# Side-chain replacements in an antibody against a KTSC domain containing protein

Target, a KTSC domain containing protein: MAHYAYLQNQIVVDIIVGKDENELIDGLDPETYYAIGTPYTVKRTSYNGRIRYNYAGIGYVYDSIRDAFIPPKCHDEAVIDEATCRWTCANSDHDVVFPE

Starting antibody Fv, numbered sequentially along each chain: VH: QVQLVQSGAEVKKPGSSVKVSCKVSGGSLSNFAINWVRQAPGQGLEWMGRILPIAGLTNYAQKFQGRVTITADESTSTAYMELSSLRSEDTAVYYCARQDHSSALDIWGQGTMVTVSS VL: DIQMTQSPSSLSASVGDRVTITCQASQDVIPFFNWYQHKPGKAPNLLISDAKYLETGVPSRFSGSGSGTHFTFTISSLQPEDIATYYCQHLNPFFPRTFGQGTKLEIK

This is the structural model for those sequences.
């Protein structure tokens, strides 16, 4: 069982649970299959964050260059940590908390 | 804890419009989708649409396309649903509900009764 | 559009009975179902997400299962406070989110 993010303009708008990434559905990979009949792009995500850096959430941005789901920027001055694809900044007032 | 608090009951005439508010407290409005669901007397739940403010995205049920407008005011942490050209069959309880990081509607407002009568 | 057929439309059972409600989608497009409890005068309450995951604080007598086009919601031992209408909901990003028509549950 795998998770799939639906994207509009590179922003995650929904997440579903679907078939494993190596299972074909009517001869198609799940990302292709789950996009059929929708205006969205579909990208696989992992609940434990093992692919594309972070488990996708609604409002996350898919960065196609890094191949990463990136949470919303916390503050204008925040800087991305390239190892985690998460924002770092001096301000401790964040809406999203990640495990260390 | 996050709460959704809706505006009070309304009585409207056919052909008019109603705008129901949904104030989010204890959390961020912009990072979640706010959905609108109604229930007419004796009927089931009916999804009307949603807004995801961070994406500038609205989605409307086809039945309501052209009559419903869903907006958000981030400065007041309030979402709005406006339904125009009201008919008697629009008499219902209107709910707002938060969609967290999944498809599920996990936190609901208390509901707003809208009565459309001449 | 994807149609959701919820069965039965109403149900009367005794305290302690096992209650089963089913929901069937017209197509196997997006395999994601949620279950809601709605008591008169209250807001709907999410019970089960993603077909089988029990929400925090929901009693363990509630469960869900299923995949594809057929989904099942079960109360293992009916309690008096379980009087409500129960709704399935299917996620459909292309089509609107669709609720089943509801199952009204009453105690004999």
């Amino acid at each position: 069982m795998a998770h799939y993010a639906y994207l509009q303009n590179q922003i995650v708008v929904d997440i579903i649970v679907g078939k494993d990434e190596n299972e074909l559905i009517d001869g198609l990979d799940p990302e292709t299959y789950y996009a059929i009949g929708t205006p969205y792009t579909v990208k696989r995500t992992s609940y434990n964050g093992r692919i594309r850096y972070n488990y996708a959430g609604i409002g996350y941005v898919y960065d196609s260059i890094r191949d990463a789901f990136i949470p919303p920027k916390c503050h204008d001055e925040a800087v991305i940590d390239e190892a985690t694809c998460r924002w770092t900044c001096a301000n401790s007032d964040h809406d999203v908390v990640f495990p260390e | 804890q996050v709460q959704l608090v809706q505006s009070g009951a309304e009585v409207k005439k056919p052909g008019s419009s109603v705008k129901v508010s949904c104030k989010v407290s204890g959390g961020s409005l912009s990072n979640f989708a706010i959905n609108w669901v109604r229930q007419a007397p004796g009927q089931g739940l009916e999804w009307m649409g949603r807004i995801l403010p961070i994406a500038g995205l609205t989605n409307y049920a086809q039945k309501f396309q052209g009559r419903v407008t869903i907006t958000a005011d981030e400065s007041t942490s309030t979402a709005y649903m406006e339904l125009s050209s009201l008919r008697s069959e629009d008499t219902a309880v209107y709910y707002c509900a938060r969609q967290d990081h999944s498809s599920a509607l996990d936190i609901w407002g208390q509901g707003t009764m809208v009565t459309v009568s001449s | 559009d994807i149609q959701m057929t919820q069965s039965p439309s109403s149900l009367s059972a005794s305290v302690g009975d096992r209650v089963t409600i089913t929901c069937q989608a017209s197509q196997d497009v997006i395999p994601f179902f949620n279950w809601y409890q709605h008591k008169p005068g209250k807001a709907p309450n999410l019970l089960i997400s993603d077909a089988k995951y029990l929400e925090t604080g929901v009693p363990s007598r509630f469960s869900g299962s299923g995949s594809g086009t057929h989904f099942t919601f079960t109360i293992s031992s009916l309690q008096p406070e379980d009087i409500a209408t129960y709704y399935c909901q299917h996620l459909n990003p292309f089509f609107p989110r669709t609720f089943g028509q509801g199952t009204k549950l009453e105690i004999k």

All structures and outcomes described here are computed predictions that no measurement has verified.

## Candidate 1

Q: Is a variant with heavy-chain Asn31Ser and Arg50Gly plus light-chain Arg97Tyr likely to gain or lose affinity?

A: It is likely to lose a great deal. In the starting design, both arginines form salt bridges with target Asp14, Arg50 also hydrogen-bonds to the backbone of target Val13, and Asn31 rests against target Pro72. The variant cannot be placed reliably, plausibly because the target's carboxylate loses its positive partners. The starting sequence remains the working design.

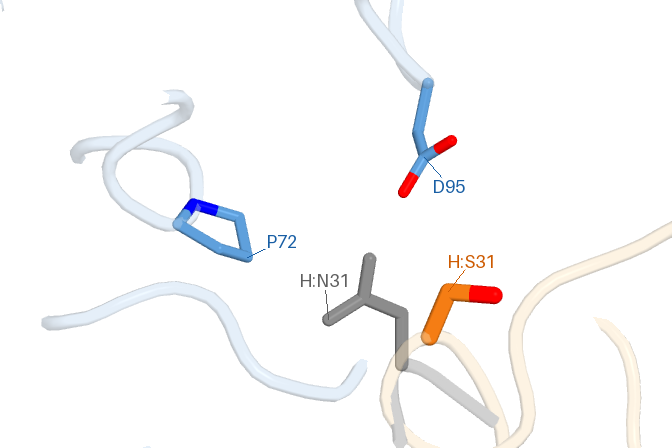
Heavy-chain Asn31Ser is overlaid on the earlier pose, with the old side chain gray, the new one orange and target Pro72 and Asp95 blue. In every panel, a dashed line is a polar contact in that particular model; only those that persist from model to model count as bonds in the text.

## Candidate 2

Q: Do heavy-chain Ser28Arg and light-chain Pro31Ile and Asp50Asn bring a gain in affinity?

A: No, predicted affinity falls. Ser28 only grazes target Asp95, and the two light-chain residues only graze target Val17. No dependable binding geometry emerges for the variant, and such faint original contacts do not explain the loss.

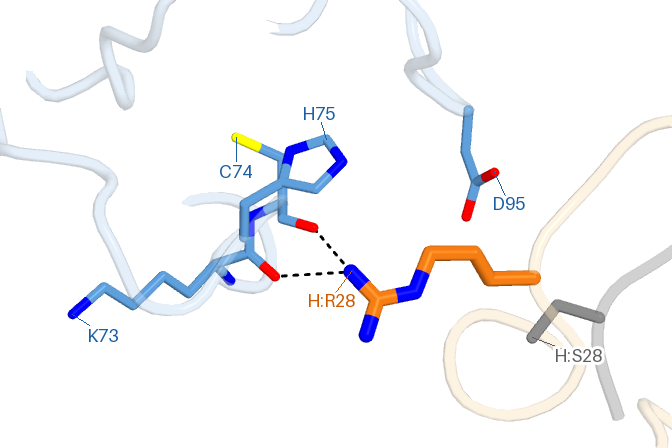
Heavy-chain Ser28Arg is shown with target Lys73, His75 and Asp95.

## Candidate 3

Q: Does combining heavy-chain Leu52Gly with light-chain Ile30Asn and Pro93Ala hurt binding?

A: Yes, modelled binding suffers badly. Leu52 lies against target Val13 and Ile58, Ile30 against target Ile16, and Pro93 against target Tyr6. Every replacement removes nonpolar surface, which may be why the variant has no well-defined position on the target.

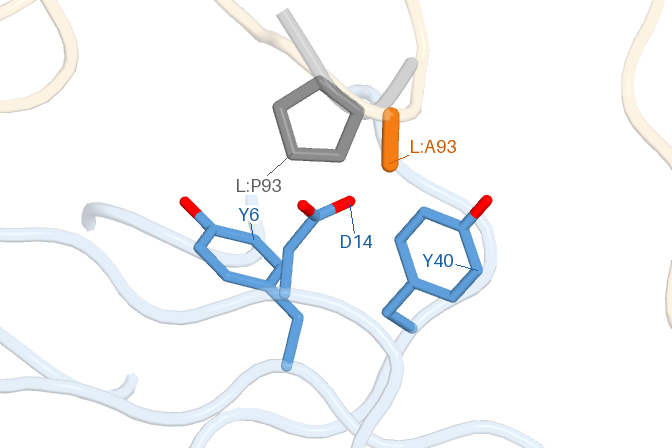
Light-chain Pro93Ala is overlaid on the earlier pose beside target Tyr6, Asp14 and Tyr40.

## Candidate 4

Q: True or false: heavy-chain Leu52Tyr with light-chain Asp28Gln and Leu91Asn makes a weaker binder.

A: True, it is predicted to be much weaker, and its placement is uncertain. Tyrosine may crowd target Val13 and Ile58, where leucine fits, while Leu91Asn alters a side chain resting on target Asp14. Light-chain Asp28 has no consistent contact to lose.

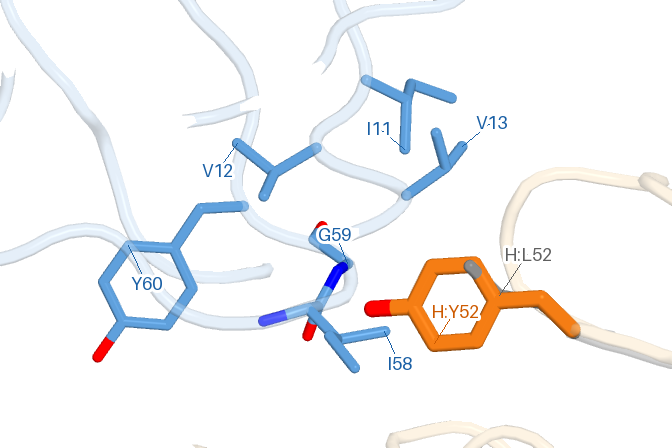
Heavy-chain Leu52Tyr is superimposed on the earlier pose near target Val13, Ile58 and Tyr60.

## Candidate 5

Q: Are heavy-chain Asn59Gly and Ser103Gly plus light-chain Phe94Leu likely to strengthen binding?

A: No, they probably weaken it greatly, leaving no trustworthy complex. The flat ring of Phe94 covers target Gly37 and Thr38, a surface that branched leucine may match poorly. Asn59 and Ser103 merely brush target Tyr40 and Ile15, respectively, but glycines there could loosen the antibody's loops.

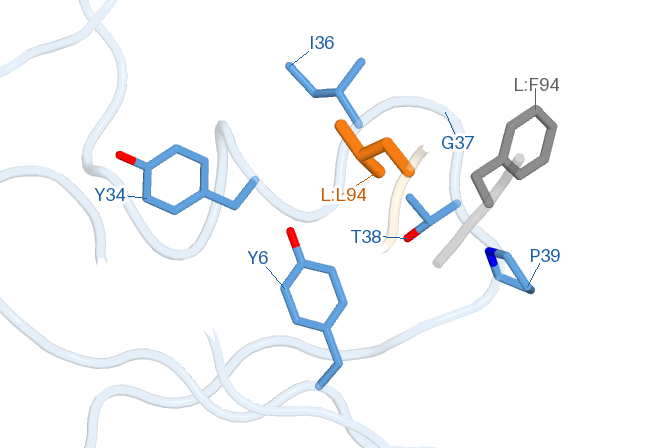
Light-chain Phe94Leu appears with target Tyr6, Gly37 and Thr38.

## Candidate 6

Q: Do heavy-chain Asn31Gln, Leu52Phe and Ser103Glu reduce affinity?

A: Yes, computed affinity drops. Each side chain grows: position 31 beside target Pro72, 52 beside target Val13 and Ile58, and 103 near target Ile15. Crowding or the added negative charge could be responsible, but the new contacts cannot be established.

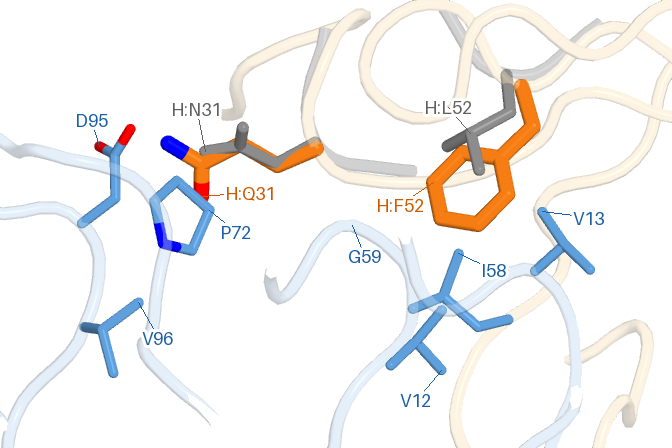
Heavy-chain Leu52Phe and Asn31Gln are overlaid on the earlier pose with target Val13, Ile58 and Pro72.

## Candidate 7

Q: Is the light-chain Ile30Leu variant likely to gain or lose affinity?

A: Likely neither; affinity probably holds. Isoleucine leans on target Ile16, whereas leucine meets target Tyr34. Trading one hydrophobic contact for another appears to be an even exchange, and the replacement is not kept.

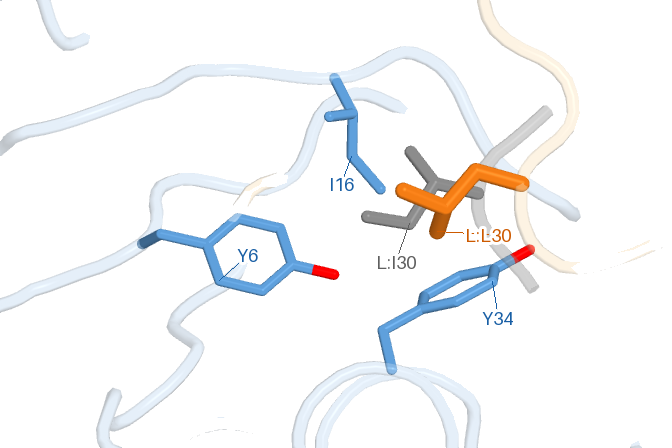
Light-chain Ile30Leu is drawn with target Tyr6, Ile16 and Tyr34.

## Candidate 8

Q: Do heavy-chain Leu52Trp and Ala55Gly with light-chain Tyr53Phe improve affinity?

A: No, predicted affinity falls sharply, and the antibody finds no clear orientation. Tryptophan may be too bulky beside target Val13 and Ile58, while glycine removes the methyl group of Ala55, which sits against target Ile11. Light-chain Tyr53 has no stable contact. Aromatics at heavy-chain 52 look unfavorable, although none has been tested alone.

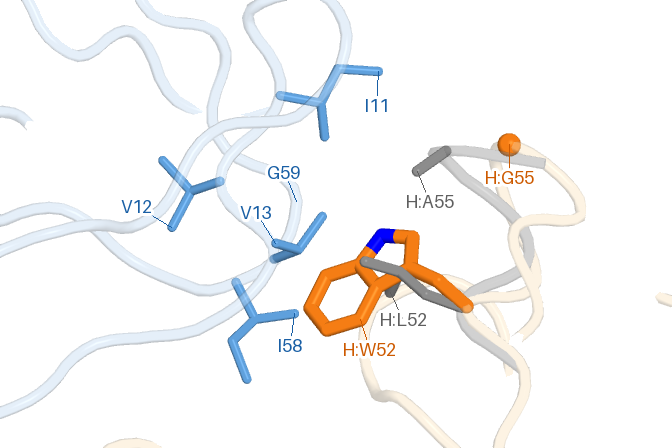
Heavy-chain Leu52Trp and Ala55Gly are superimposed on the earlier pose near target Ile11, Val13 and Ile58.

## Candidate 9

Q: Do light-chain Pro31Arg, Tyr53Trp and Pro93Ala hurt binding?

A: No, modelled binding is essentially unchanged. Arg31 reaches target Met1, Ala93 keeps proline's contact with target Tyr6, and position 53 stays unengaged. Light-chain Ile30 and Leu91 lose their contacts with target Ile16 and Asp14, perhaps offsetting any gain. The working design is still the starting sequence.

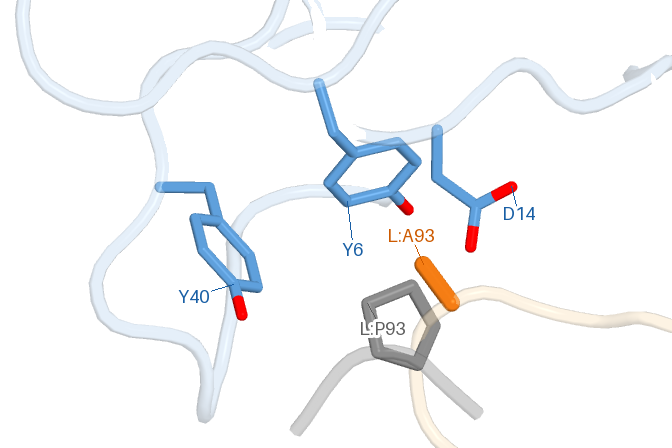
Light-chain Pro93Ala is shown beside target Tyr6, Asp14 and Tyr40.

## Candidate 10

Q: True or false: heavy-chain Ser30Asn and Asp100Gln with light-chain Tyr53Arg make a weaker binder.

A: False, it is predicted to be stronger. Where Asp100 hardly reaches target Ile58, Gln100 forms a backbone-to-backbone hydrogen bond with it. Removing a charge beside this hydrophobic residue may let the loop settle closer. Arg53 lies against target Tyr47 and hydrogen-bonds to it, and Asn30 skims target Pro72. Heavy-chain His101 also gains packing and a backbone hydrogen bond with target Tyr55. The credit cannot be divided, and all three replacements enter the working design.

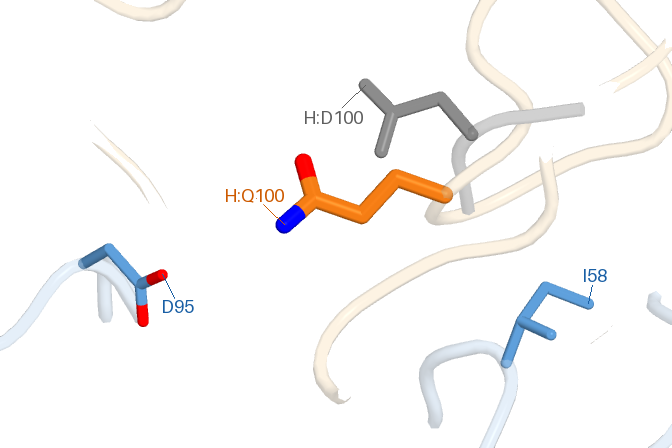
Heavy-chain Asp100Gln appears with target Ile58 and Asp95.

## Candidate 11

Q: Are heavy-chain Gly27Ile, Asn31Tyr and Leu52Phe likely to strengthen binding?

A: No, they probably weaken it severely. Asn31 and Leu52 both border target Ile58, so two new rings might overfill that region. Gly27 has no lasting contact, though replacing it could reshape its loop. The predicted complex is too uncertain to check either idea.

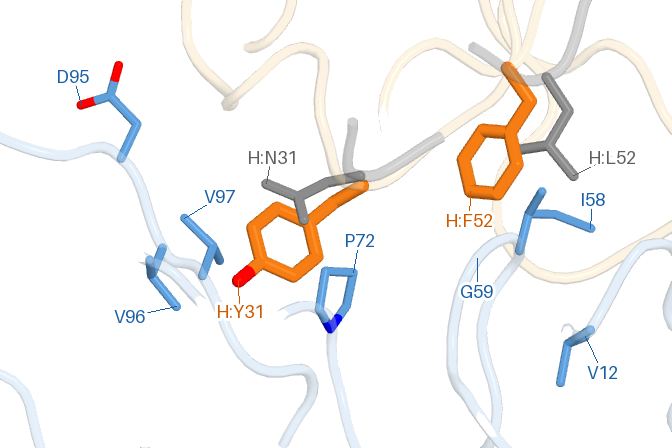
Heavy-chain Leu52Phe and Asn31Tyr are drawn with target Ile58, Gly59 and Pro72.

## Candidate 12

Q: Do heavy-chain Gly26Leu and Asn31Ser with light-chain Phe32Ile reduce affinity?

A: No, computed affinity stays about the same. Phe32 touches target Ile16 and Val17, and isoleucine retains Ile16, which may be enough. Ser31, like asparagine, only brushes target Ile58, and position 26 remains out of steady contact. None is carried forward.

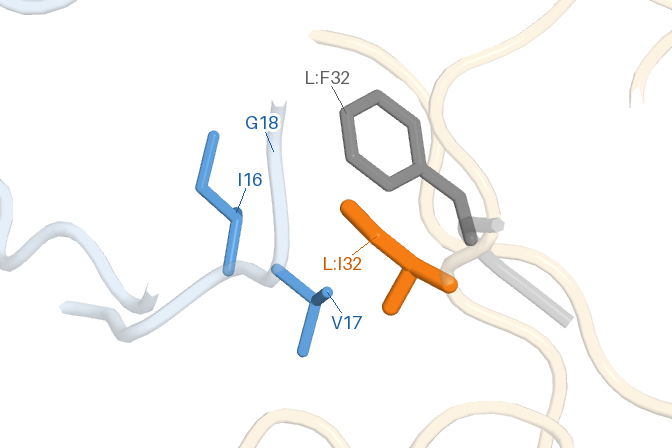
Light-chain Phe32Ile is shown with target Ile16, Val17 and Gly18.

## Candidate 13

Q: Is a variant with heavy-chain Ile54Ala and His101Tyr plus light-chain Pro93Phe likely to gain or lose affinity?

A: It is likely to gain. Tyr101 keeps histidine's contacts with target Tyr55 and Gly57 and adds packing against target Tyr60 and Pro99. It hydrogen-bonds to the target backbone at Val97 instead of Ala56. Ala54 gives up isoleucine's packing on target Gly59 and Pro72, and light-chain 93 has no consistent contact before or after. Tyrosine's longer reach is thus the most plausible cause, though it is not isolated. All three join the working design.

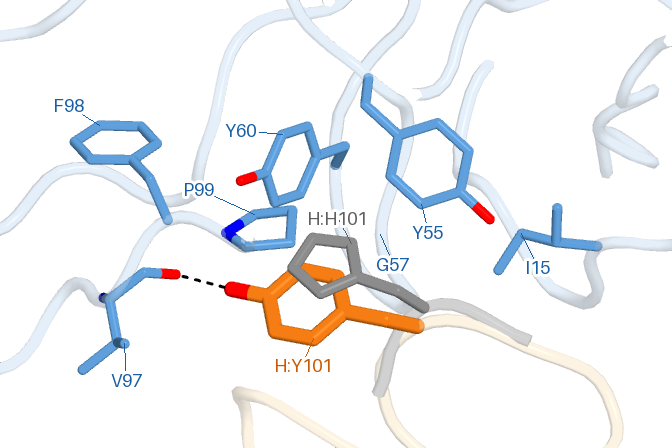
Heavy-chain His101Tyr appears among target Tyr55, Gly57, Tyr60, Val97 and Pro99.

## Candidate 14

Q: Is light-chain Arg53Lys a gain-of-affinity replacement?

A: No, it reduces predicted affinity. Lysine hydrogen-bonds to target Tyr47 but lacks arginine's packing against it. Among other losses, heavy-chain Ser103 gives up its backbone hydrogen bond with target Ile15. Since the charge is unchanged, arginine's broad, flat tip probably suits the aromatic ring better. Arg53 stays.

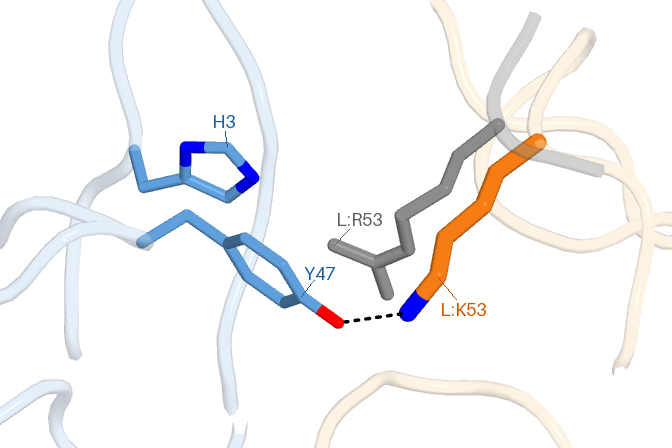
Light-chain Arg53Lys is drawn beside target His3 and Tyr47.

## Candidate 15

Q: Does heavy-chain Leu52Val hurt binding?

A: No, it is predicted to help. Valine keeps leucine's contact with target Val13 and drops the one with target Ile58, so contacts alone do not explain the gain. A shorter side chain may ease crowding while preserving hydrophobic contact, consistent with the poor showing of candidates carrying aromatics or glycine here. Val52 enters the working design.

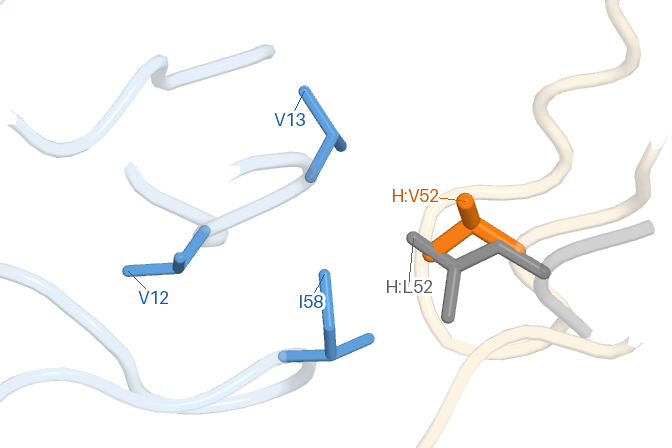
Heavy-chain Leu52Val is shown with target Val12, Val13 and Ile58.

## Candidate 16

Q: True or false: heavy-chain Ala55Met and Ser102Ala with light-chain Pro31Arg make a weaker binder.

A: True, it is expected to be far weaker, with no reliable bound arrangement. Ala55 nestles against target Ile11 and makes a backbone hydrogen bond to target Gln8, so methionine may not fit. Losing the Ser102 hydroxyl near target Asp14 and Ile15 could also matter. Pro31Arg, near target Val17, is less suspect because candidate 9 tolerates it.

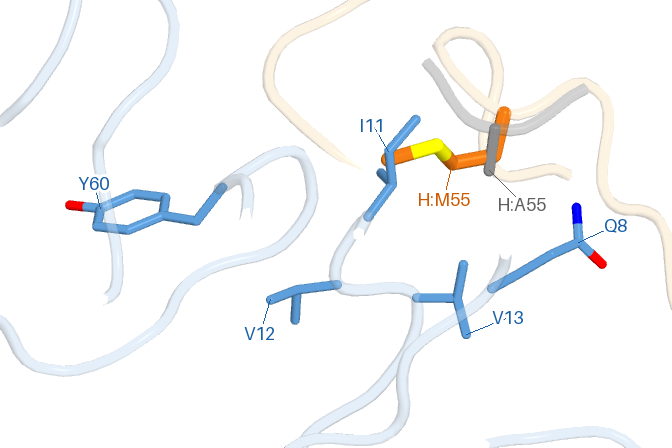
Heavy-chain Ala55Met is overlaid on the earlier pose with target Gln8, Ile11 and Val13.

## Candidate 17

Q: Are heavy-chain Ala54Leu, Ala55Lys and Ser102Ala likely to strengthen binding?

A: No, they probably weaken it greatly. Each new side chain finds a surface: Leu54 on target Ile11, Lys55 on target Gln8, Ile11 and Val13, and Ala102 on target Ile15. However, position 55 loses its backbone hydrogen bond to target Gln8, and heavy-chain Tyr101 loses its bond to target Tyr55 and its packing on target Tyr60. Added bulk may displace the loops, although Ser102Ala, shared with candidate 16, could also be responsible.

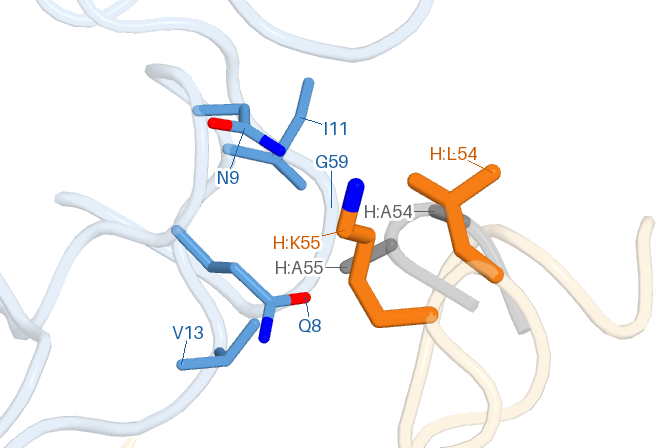
Heavy-chain Ala55Lys and Ala54Leu appear with target Gln8, Ile11 and Val13.

## Candidate 18

Q: Do heavy-chain Asn31Ser and light-chain Ile30Leu and Pro31Ala reduce affinity?

A: No, predicted affinity barely moves. Serine loosens the contact with target Pro72, leucine picks up target Tyr34, and alanine, like proline, only skims target Val17. These positions seem tolerant of modest changes, and the working design stays as it is.

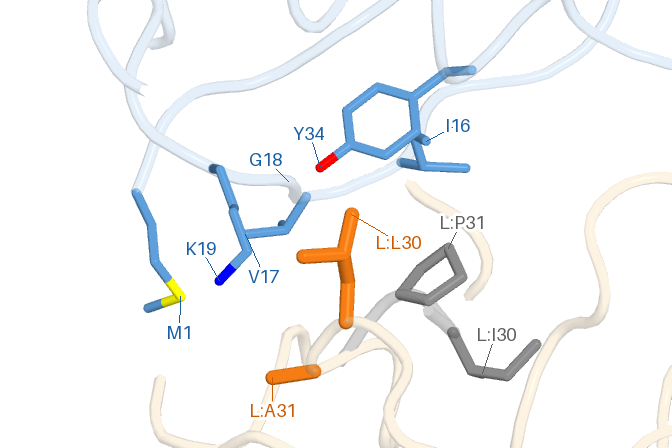
Light-chain Ile30Leu and Pro31Ala are drawn with target Met1, Val17 and Tyr34.

## The final design and what the target favors

The best design overall is candidate 15, predicted to bind far better than the start. It carries heavy-chain Ser30Asn, Leu52Val, Ile54Ala, Asp100Gln and His101Tyr, and light-chain Tyr53Arg and Pro93Phe.

Final sequence: VH: QVQLVQSGAEVKKPGSSVKVSCKVSGGSLNNFAINWVRQAPGQGLEWMGRIVPAAGLTNYAQKFQGRVTITADESTSTAYMELSSLRSEDTAVYYCARQQYSSALDIWGQGTMVTVSS VL: DIQMTQSPSSLSASVGDRVTITCQASQDVIPFFNWYQHKPGKAPNLLISDAKRLETGVPSRFSGSGSGTHFTFTISSLQPEDIATYYCQHLNFFFPRTFGQGTKLEIK

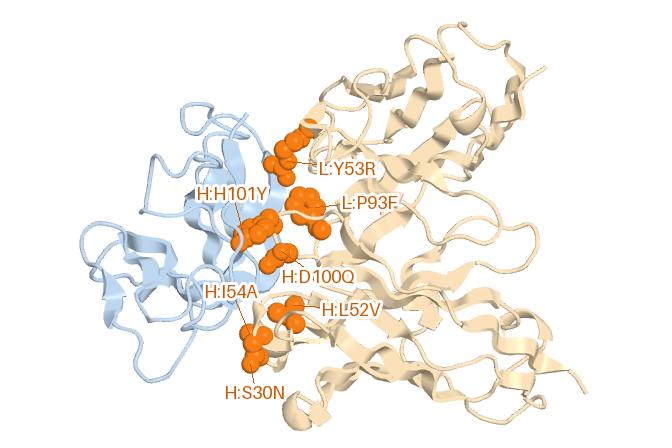
The final complex shows the target in pale blue and the antibody in pale orange, with side chains that differ from the start as orange spheres.

The predictions favor keeping positive partners for target Asp14, supplied by heavy-chain Arg50 and light-chain Arg97. They also favor a closely seated heavy-chain loop, with Gln100, Tyr101 and Ser103 making backbone hydrogen bonds to target Ile58, Tyr55 and Ile15, and the tyrosine ring reaching target Tyr60 and Pro99. On the light chain, flat side chains appear to suit: Arg53 against target Tyr47, Phe94 over target Gly37 and Thr38, and Phe95 against target Tyr6 and Tyr40.

Near target Ile11 and Val13, the predictions favor compact nonpolar residues, with valine at heavy-chain 52 and alanines at 54 and 55. They disfavor lysine at light-chain 53 and, on the evidence of combined replacements only, aromatics or glycine at heavy-chain 52, long side chains at heavy-chain 55, and removal of the arginines that pair with target Asp14.